Biochemist: The target is a nuclear transport factor 2 family protein from a Geodermatophilaceae bacterium.

Target sequence: MSTPLDLIVAWHDAVRDRDLEAVAGLVHSDVEVGGPKGSGHGVDLIREWVQTSGIGLEIESFLQRGLTFVVGQEATWPDPDAAGGRTQPVAVASVFVVQGARISKILRFDEAEAALEAAGFRSTPN

Starting minibinder: QDDDDDPNSLYFIVKYKGVRVLLRLEYDLETGKIRFSYGFLNDDQGEIDDDEMTEEFMAKYKDKLIKAFKRFLKFYLRKDDDDDDF

Structure prediction before any mutation:
Amino acid sequence: MSTPLDLIVAWHDAVRDRDLEAVAGLVHSDVEVGGPKGSGHGVDLIREWVQTSGIGLEIESFLQRGLTFVVGQEATWPDPDAAGGRTQPVAVASVFVVQGARISKILRFDEAEAALEAAGFRSTPN
Amino acid sequence: QDDDDDPNSLYFIVKYKGVRVLLRLEYDLETGKIRFSYGFLNDDQGEIDDDEMTEEFMAKYKDKLIKAFKRFLKFYLRKDDDDDDF
Repeated sequence: MSTPLDLIVAWHDAVRDRDLEAVAGLVHSDVEVGGPKGSGHGVDLIREWVQTSGIGLEIESFLQRGLTFVVGQEATWPDPDAAGGRTQPVAVASVFVVQGARISKILRFDEAEAALEAAGFRSTPN
Repeated sequence: QDDDDDPNSLYFIVKYKGVRVLLRLEYDLETGKIRFSYGFLNDDQGEIDDDEMTEEFMAKYKDKLIKAFKRFLKFYLRKDDDDDDF
């Protein structure tokens, strides 16, 4: 029995483990994927991004409204010049939306405020 | 099935003694106080005693998490209601 949170956690674990079959299997075939360059649709986009970037993601925290999550994460990337072969962790954030039994949206942001705004979680007048 | 979780909660996933712990900070709208609860992801408790976990978590994390949660409350619930004490 998988909750929406279980799907999101499993997706992060699949990225960490470079399990591209699981990365693809936990999302809808028409998943919306967004990053700094804009958004697109399709499981192949997220699979290719995970594969080519080499990104590692660790969940630190999240906020949830219904099936929408704003997830705070630590990201690392391959870096042959760094000790251990990876960058120091960088705090980033993402919006995840679950629909049915799969993730339907993954939008990446450099900081939590942008993710909160994109998800509609921020109600402060400023 | 309870996907109506309110926006009054901030969750953290922390690793404690090799196990992922889901910590929930929830703002109680009736009392104005912050409640703490925890659970284990995927029912994986490992060898952690619940009483030991609660005591260590409070000693290590409470003040930091309350500060983070008060920032969150100003962001999400309302403008400038005075902060509560617990």

Structural biologist: All structures and binding outcomes here are computed predictions rather than measurements.

Biochemist: What does p.Phe72Ile/p.Tyr76Ile do in the binder's helix?

Structural biologist: Predicted binding is much stronger, and this becomes the working design. Ile72 keeps phenylalanine's contact with target Leu63 and adds Leu116. Tyr76 lies against target Leu63, Leu116, Phe121 and Arg122; Ile76 retains Leu116 and adds a backbone-to-backbone hydrogen bond with Ser123. Binder Phe75 and Arg78 also reach target Arg122. Smaller hydrophobic side chains may let the helix settle better, though neither substitution can be credited alone.

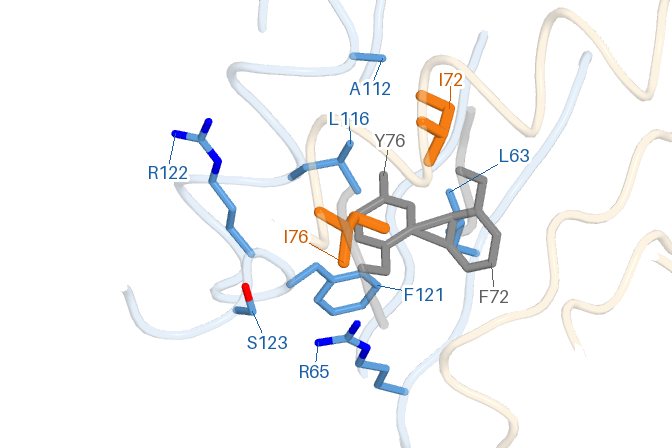
Close-up of p.Phe72Ile/p.Tyr76Ile with target Leu63, Leu116 and Ser123, showing old side chains in gray, new ones in orange and target residues in blue. Only one of the repeated predictions is pictured each time, with dashes for its possible hydrogen bonds; the text counts only contacts that most of the models share.

Biochemist: And p.Asp4Phe/p.Arg78Glu, both in loops?

Structural biologist: Predicted affinity is lower, so the working design stands. Phe4 reaches target Leu5 and Phe62, where aspartate has no lasting contact. Glu78 still touches target Arg122 but loses arginine's contact with Pro125 and hydrogen bond to the Ser123 backbone. Removing a positive charge beside Arg122 looks favorable, so the cause is unclear.

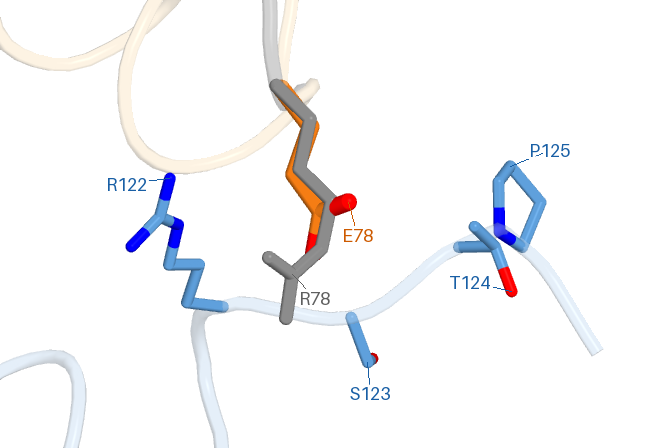
Position 78 in p.Arg78Glu, with target Arg122, Ser123 and Pro125.

Biochemist: How about p.Asp4Tyr/p.Arg78Gln at the same positions?

Structural biologist: Predicted binding is essentially unchanged, and the variant is set aside. Tyr4 also finds target Leu5 and Phe62, while neutral Gln78 preserves the contacts with Arg122, Ser123 and Pro125. Position 78 apparently needs no positive charge.

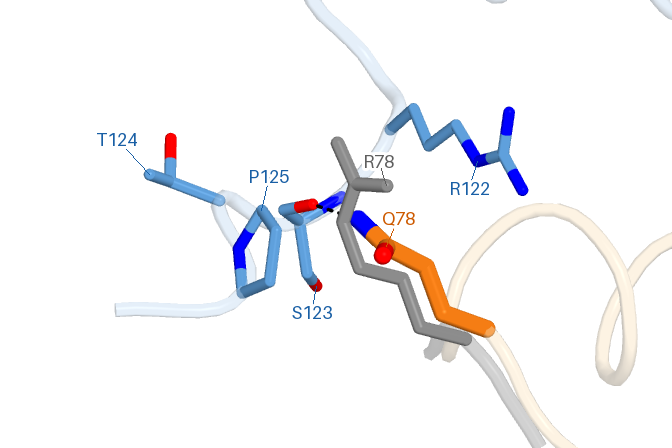
The p.Arg78Gln substitution beside target Arg122, Ser123 and Pro125.

Biochemist: What happens with p.Arg20Phe/p.Asn42Gln?

Structural biologist: It is predicted to bind far worse and is dropped. Arg20, on the binder's second strand, forms a salt bridge with target Asp13; Phe20 instead meets Val9, Ile59 and Phe62. Loop residue 42 only grazes target Asp6 either way. The binder shifts, and its Tyr11 loses a backbone hydrogen bond with target Phe62. The new hydrophobic contacts may come at the expense of strand pairing.

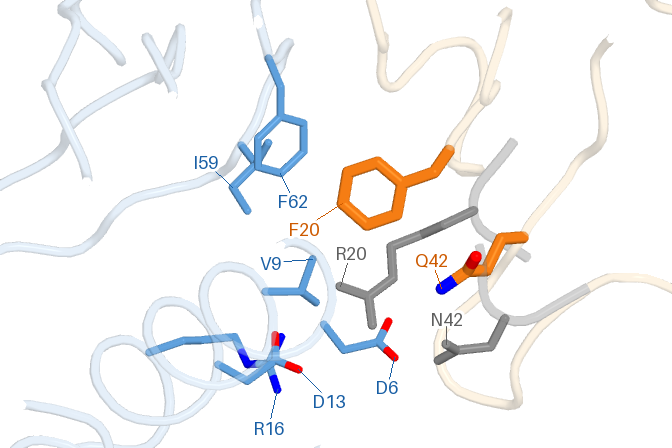
View of p.Arg20Phe/p.Asn42Gln with target Asp6, Val9, Asp13 and Phe62.

Biochemist: What about p.Arg20Glu/p.Ile72His?

Structural biologist: Predicted affinity is far lower, so neither is kept. No reliable binding arrangement emerges, leaving the new contacts unknown. Plausibly, glutamate is repelled by target Asp13, and polar histidine suits target Leu63 and Leu116 less well than isoleucine does.

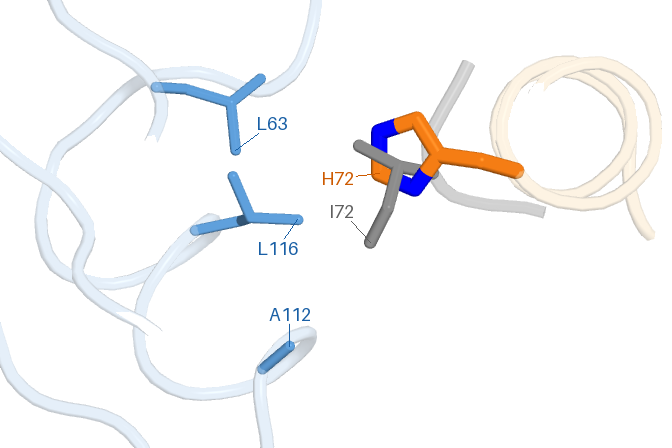
The p.Ile72His variant laid onto the earlier pose, with target Leu63, Ala112 and Leu116.

Biochemist: And p.Pro7Phe/p.Arg20Asp?

Structural biologist: That pair is predicted to impair binding and is discarded. In the binder's opening loop, Pro7 rests on target Arg65, whereas Phe7 meets Phe121. Asp20 loses the salt bridge and has no stable partner. An acid may be unwelcome near target Asp13, but replacing the rigid proline could also matter.

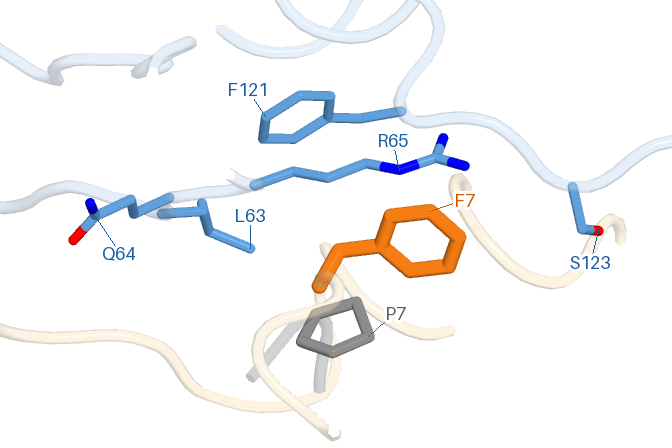
Close-up of p.Pro7Phe with target Arg65 and Phe121.

Biochemist: What comes of p.Asp3Tyr/p.Asn8Ile?

Structural biologist: It is predicted to improve binding and becomes the working design. Neither original residue holds a lasting contact. In the opening loop, Tyr3 lies against target Arg65, Thr68, Gly120 and Phe121, hydrogen bonding to Thr68 and the Ala119 backbone. Ile8, on the first strand, meets target Leu63 and Arg65. Binder Ser9 gains a backbone hydrogen bond with target Gln64, while binder Ile13 loses one with Glu60. Both new side chains probably help by covering nonpolar surface, but their shares cannot be separated.

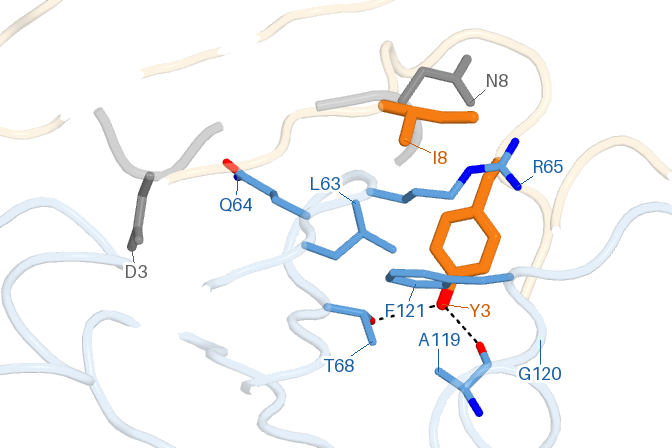
View of p.Asp3Tyr/p.Asn8Ile with target Leu63, Arg65, Thr68 and Phe121, the old binder laid onto the new pose.

Biochemist: How does p.Asp5Pro/p.Leu41Phe fare?

Structural biologist: Predicted binding is much weaker, so it is not adopted. Binder position 5, in the opening loop, has no persistent contact before or after. Leu41, in another loop, touches target Asp6 and Val9, and phenylalanine loses both. Binder Tyr3 also leaves target Arg65 and Thr68, so two separate patches suffer.

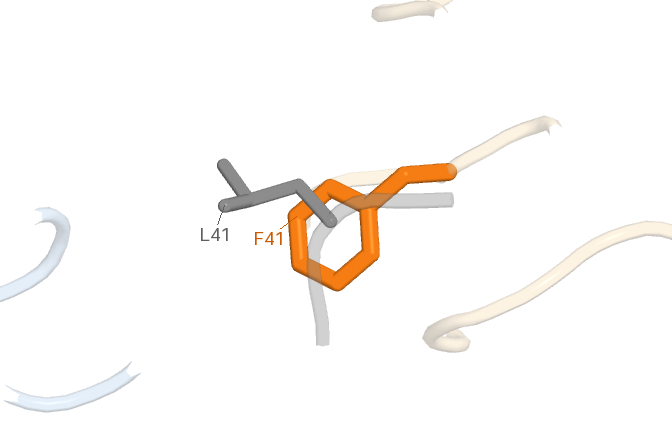
The p.Leu41Phe substitution, the old binder laid onto the new pose, with no target residue close enough to draw.

Biochemist: And p.Asp5Pro/p.Leu65Ile?

Structural biologist: This variant is predicted to bind far worse too, and is dropped. Neither position 5 nor the binder's helical position 65 engages the target, before or after. Yet Tyr3 again loses target Arg65 and Thr68. The shared proline is the likely suspect, perhaps restricting the loop that positions Tyr3, although it never appears alone.

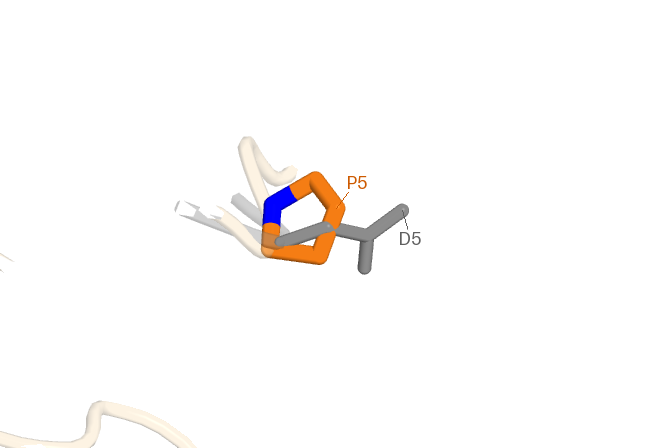
Close-up of p.Asp5Pro, with no target residue near enough to show.

Biochemist: What does p.Gln1Ser/p.Asp44Leu do?

Structural biologist: It is predicted to weaken binding, and the working design stays. The binder's first residue only brushes the target around Gly120 in either form, and loop position 44 makes no lasting contact. However, binder Leu41 and Asn42 both lose target Asp6. Leucine may disturb their loop indirectly.

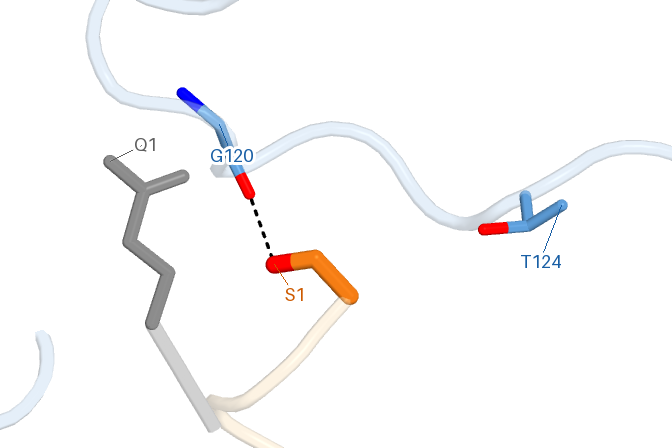
View of p.Gln1Ser with target Gly120 and Thr124, the old binder laid onto the new pose.

Biochemist: What about p.Gly39Phe/p.Asn42Ser?

Structural biologist: Predicted affinity is much lower, and both are discarded. Position 39, on the binder's third strand, has no stable contact either way. Asn42 touches target Asp6 and hydrogen bonds to it through its own backbone; Ser42 does neither. Binder Leu41 also loses that aspartate, and the Arg20 salt bridge disappears. Either the bulky ring or the shorter serine could be displacing this region.

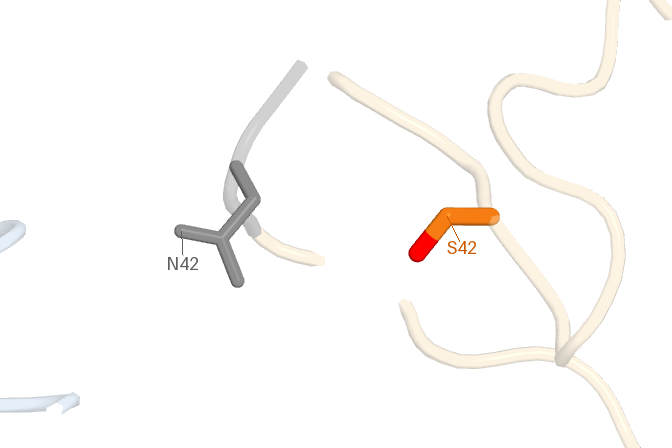
The p.Asn42Ser substitution, the old binder laid onto the new pose, with no target residue within drawing range.

Biochemist: And p.Leu29Val/p.Phe75Trp?

Structural biologist: Predicted binding is about the same, so neither is carried forward. Val29 loses a marginal loop contact with target Arg65. In the helix, Trp75 keeps phenylalanine's contacts with target Glu113, Leu116 and Arg122 and adds Glu117. A larger ring seems to fit without evident benefit.

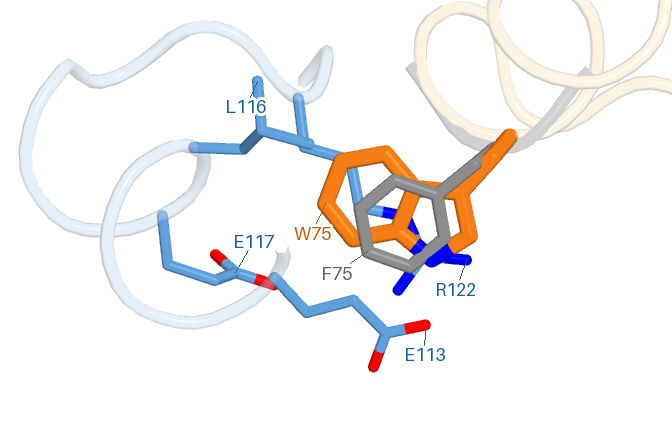
Close-up of p.Phe75Trp with target Glu113, Leu116, Glu117 and Arg122.

Biochemist: What happens with p.Tyr3Lys/p.Leu41Met?

Structural biologist: The variant is predicted to bind worse and is left behind. Lys3 merely grazes target Arg65, giving up tyrosine's packing and both hydrogen bonds. Met41 keeps target Asp6 and Val9 and adds Leu5, although binder Asn42 loses its hold. The missing ring is the likelier cause, as a flexible, charged lysine is a poor replacement beside arginine and phenylalanine.

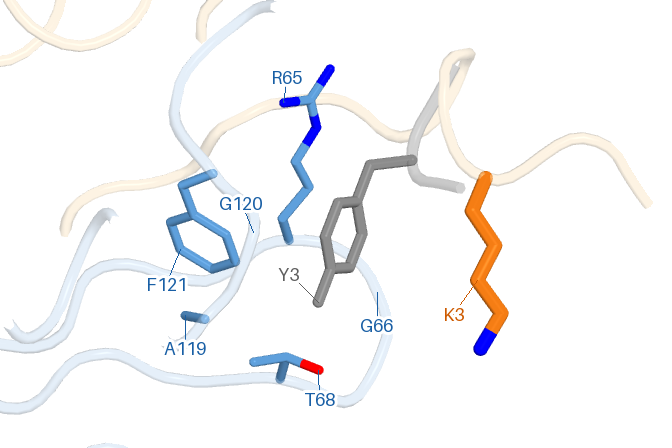
The p.Tyr3Lys substitution with target Arg65, Thr68, Ala119 and Phe121.

Biochemist: How about p.Asp6Ile/p.Asn42Ile?

Structural biologist: Predicted affinity is lower, so the working design remains. Binder position 6, in the opening loop, trades contact with target Gly66 for packing and a backbone hydrogen bond with Arg65. Ile42 loses target Asp6, and binder Leu41 loses both its partners. A branched hydrophobic residue at 42 may distort that loop.

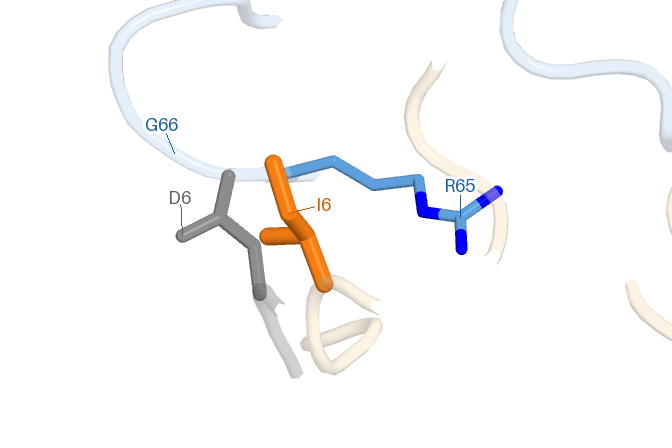
View of p.Asp6Ile with target Arg65 and Gly66.

Biochemist: And p.Tyr11Leu/p.Arg20Lys, on the first two strands?

Structural biologist: Predicted binding hardly changes, and the variant is not retained. Leu11 gives up tyrosine's contacts with target Leu5 and Gln64, but keeps the packing and backbone hydrogen bond with Phe62. Lys20 forms no lasting salt bridge. That bridge therefore seems dispensable, and strand pairing may matter more than the ring at 11.

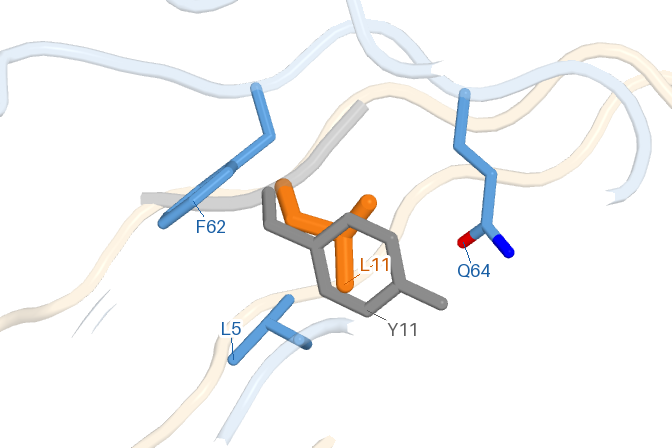
Close-up of p.Tyr11Leu with target Leu5, Phe62 and Gln64.

Biochemist: What does p.Phe75Tyr/p.Arg78Gly do?

Structural biologist: It leaves predicted affinity about level and is set aside. Tyr75 still lies against target Glu113, Leu116 and Arg122, though without the backbone hydrogen bond. Gly78 loses all of arginine's contacts. These apparently contribute little, or their loss is offset by relieving repulsion from target Arg122, so lost contacts alone hardly explain the earlier glutamate variant.

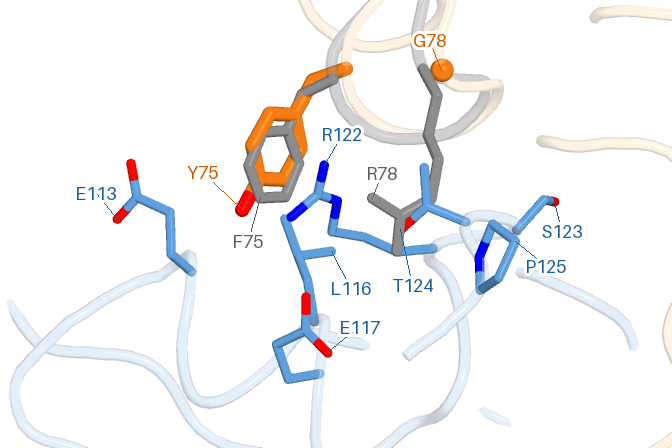
View of p.Phe75Tyr/p.Arg78Gly with target Glu113, Leu116, Arg122 and Pro125.

Biochemist: What about p.Leu29Phe/p.Leu41Glu?

Structural biologist: It is predicted to impair binding severely and is dropped. Phe29 makes fuller contact with target Arg65 than leucine does. Glu41 replaces hydrophobic packing on target Asp6 and Val9 with a negative charge near that aspartate, and binder Asn42 lets go too. Repulsion is a plausible cause.

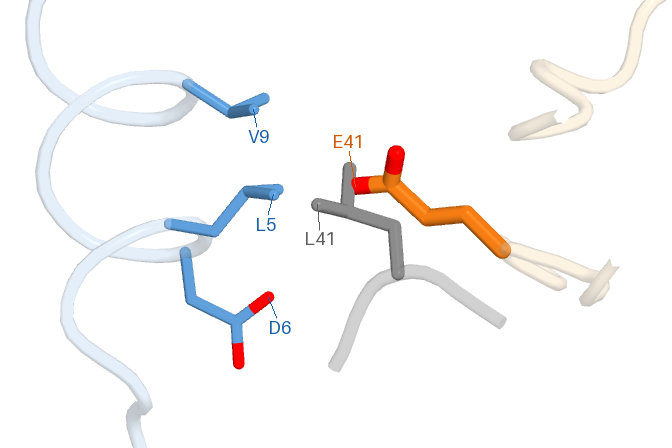
The p.Leu41Glu substitution with target Leu5, Asp6 and Val9.

Biochemist: And p.Tyr11Trp/p.Phe69Leu?

Structural biologist: Predicted binding is much the same, so the working design stands. Trp11 preserves packing on target Leu5 and Phe62 and the hydrogen bonds with Phe62 and Gln64. In the helix, Leu69 loses only a faint contact with target Leu63. Both positions seem tolerant of these hydrophobic exchanges.

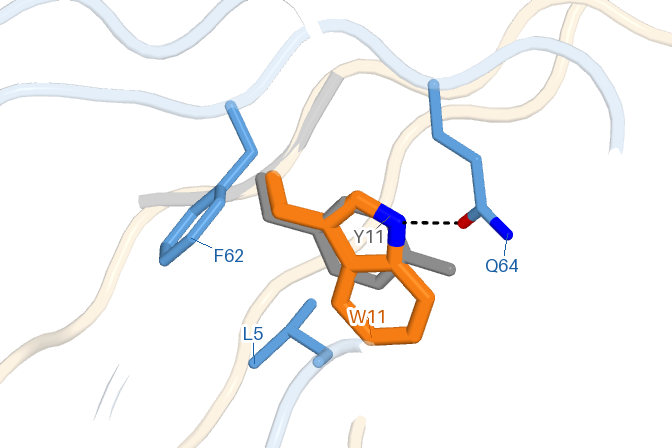
Close-up of p.Tyr11Trp with target Leu5, Phe62 and Gln64.

Biochemist: Which design comes out best overall?

Structural biologist: The one carrying p.Asp3Tyr/p.Asn8Ile/p.Phe72Ile/p.Tyr76Ile. It is predicted to bind far better than the starting design, with a confidently modelled interface.

Final sequence: QDYDDDPISLYFIVKYKGVRVLLRLEYDLETGKIRFSYGFLNDDQGEIDDDEMTEEFMAKYKDKLIKAFKRILKFILRKDDDDDDF

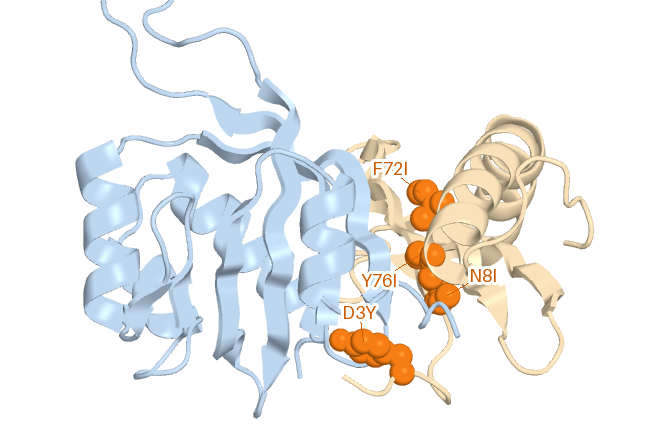
The whole final complex, with the target pale blue, the binder pale orange and side chains that differ from the start as orange spheres.

Biochemist: So what does this target want from a binder?

Structural biologist: The predictions favor a strand paired with the target's own, with binder Ser9 and Tyr11 making backbone hydrogen bonds to target Gln64 and Phe62. Hydrophobic binder residues Ile8, Leu10, Ile72 and Ile76 gather around target Leu63, with isoleucines favored over the original aromatic pair at 72 and 76. Position 75 suits an aromatic ring against target Leu116, and position 11 accepts leucine, tyrosine or tryptophan.

On the flanks, they favor binder Tyr3, packing and hydrogen bonding near target Thr68 and Phe121, and the Leu41 and Asn42 loop against target Asp6 and Val9. Binder position 20 tolerates arginine or lysine, and 78 tolerates glutamine or glycine.

Since substitutions come in pairs, the warnings are inferences. The predictions disfavor acids at binder positions 20, 41 and 78, phenylalanine at 20 or 41, lysine at 3, proline at 5, histidine at 72 and replacing Asn42. Extra contacts bring little predicted benefit when they unsettle the paired strand or the flanking loops.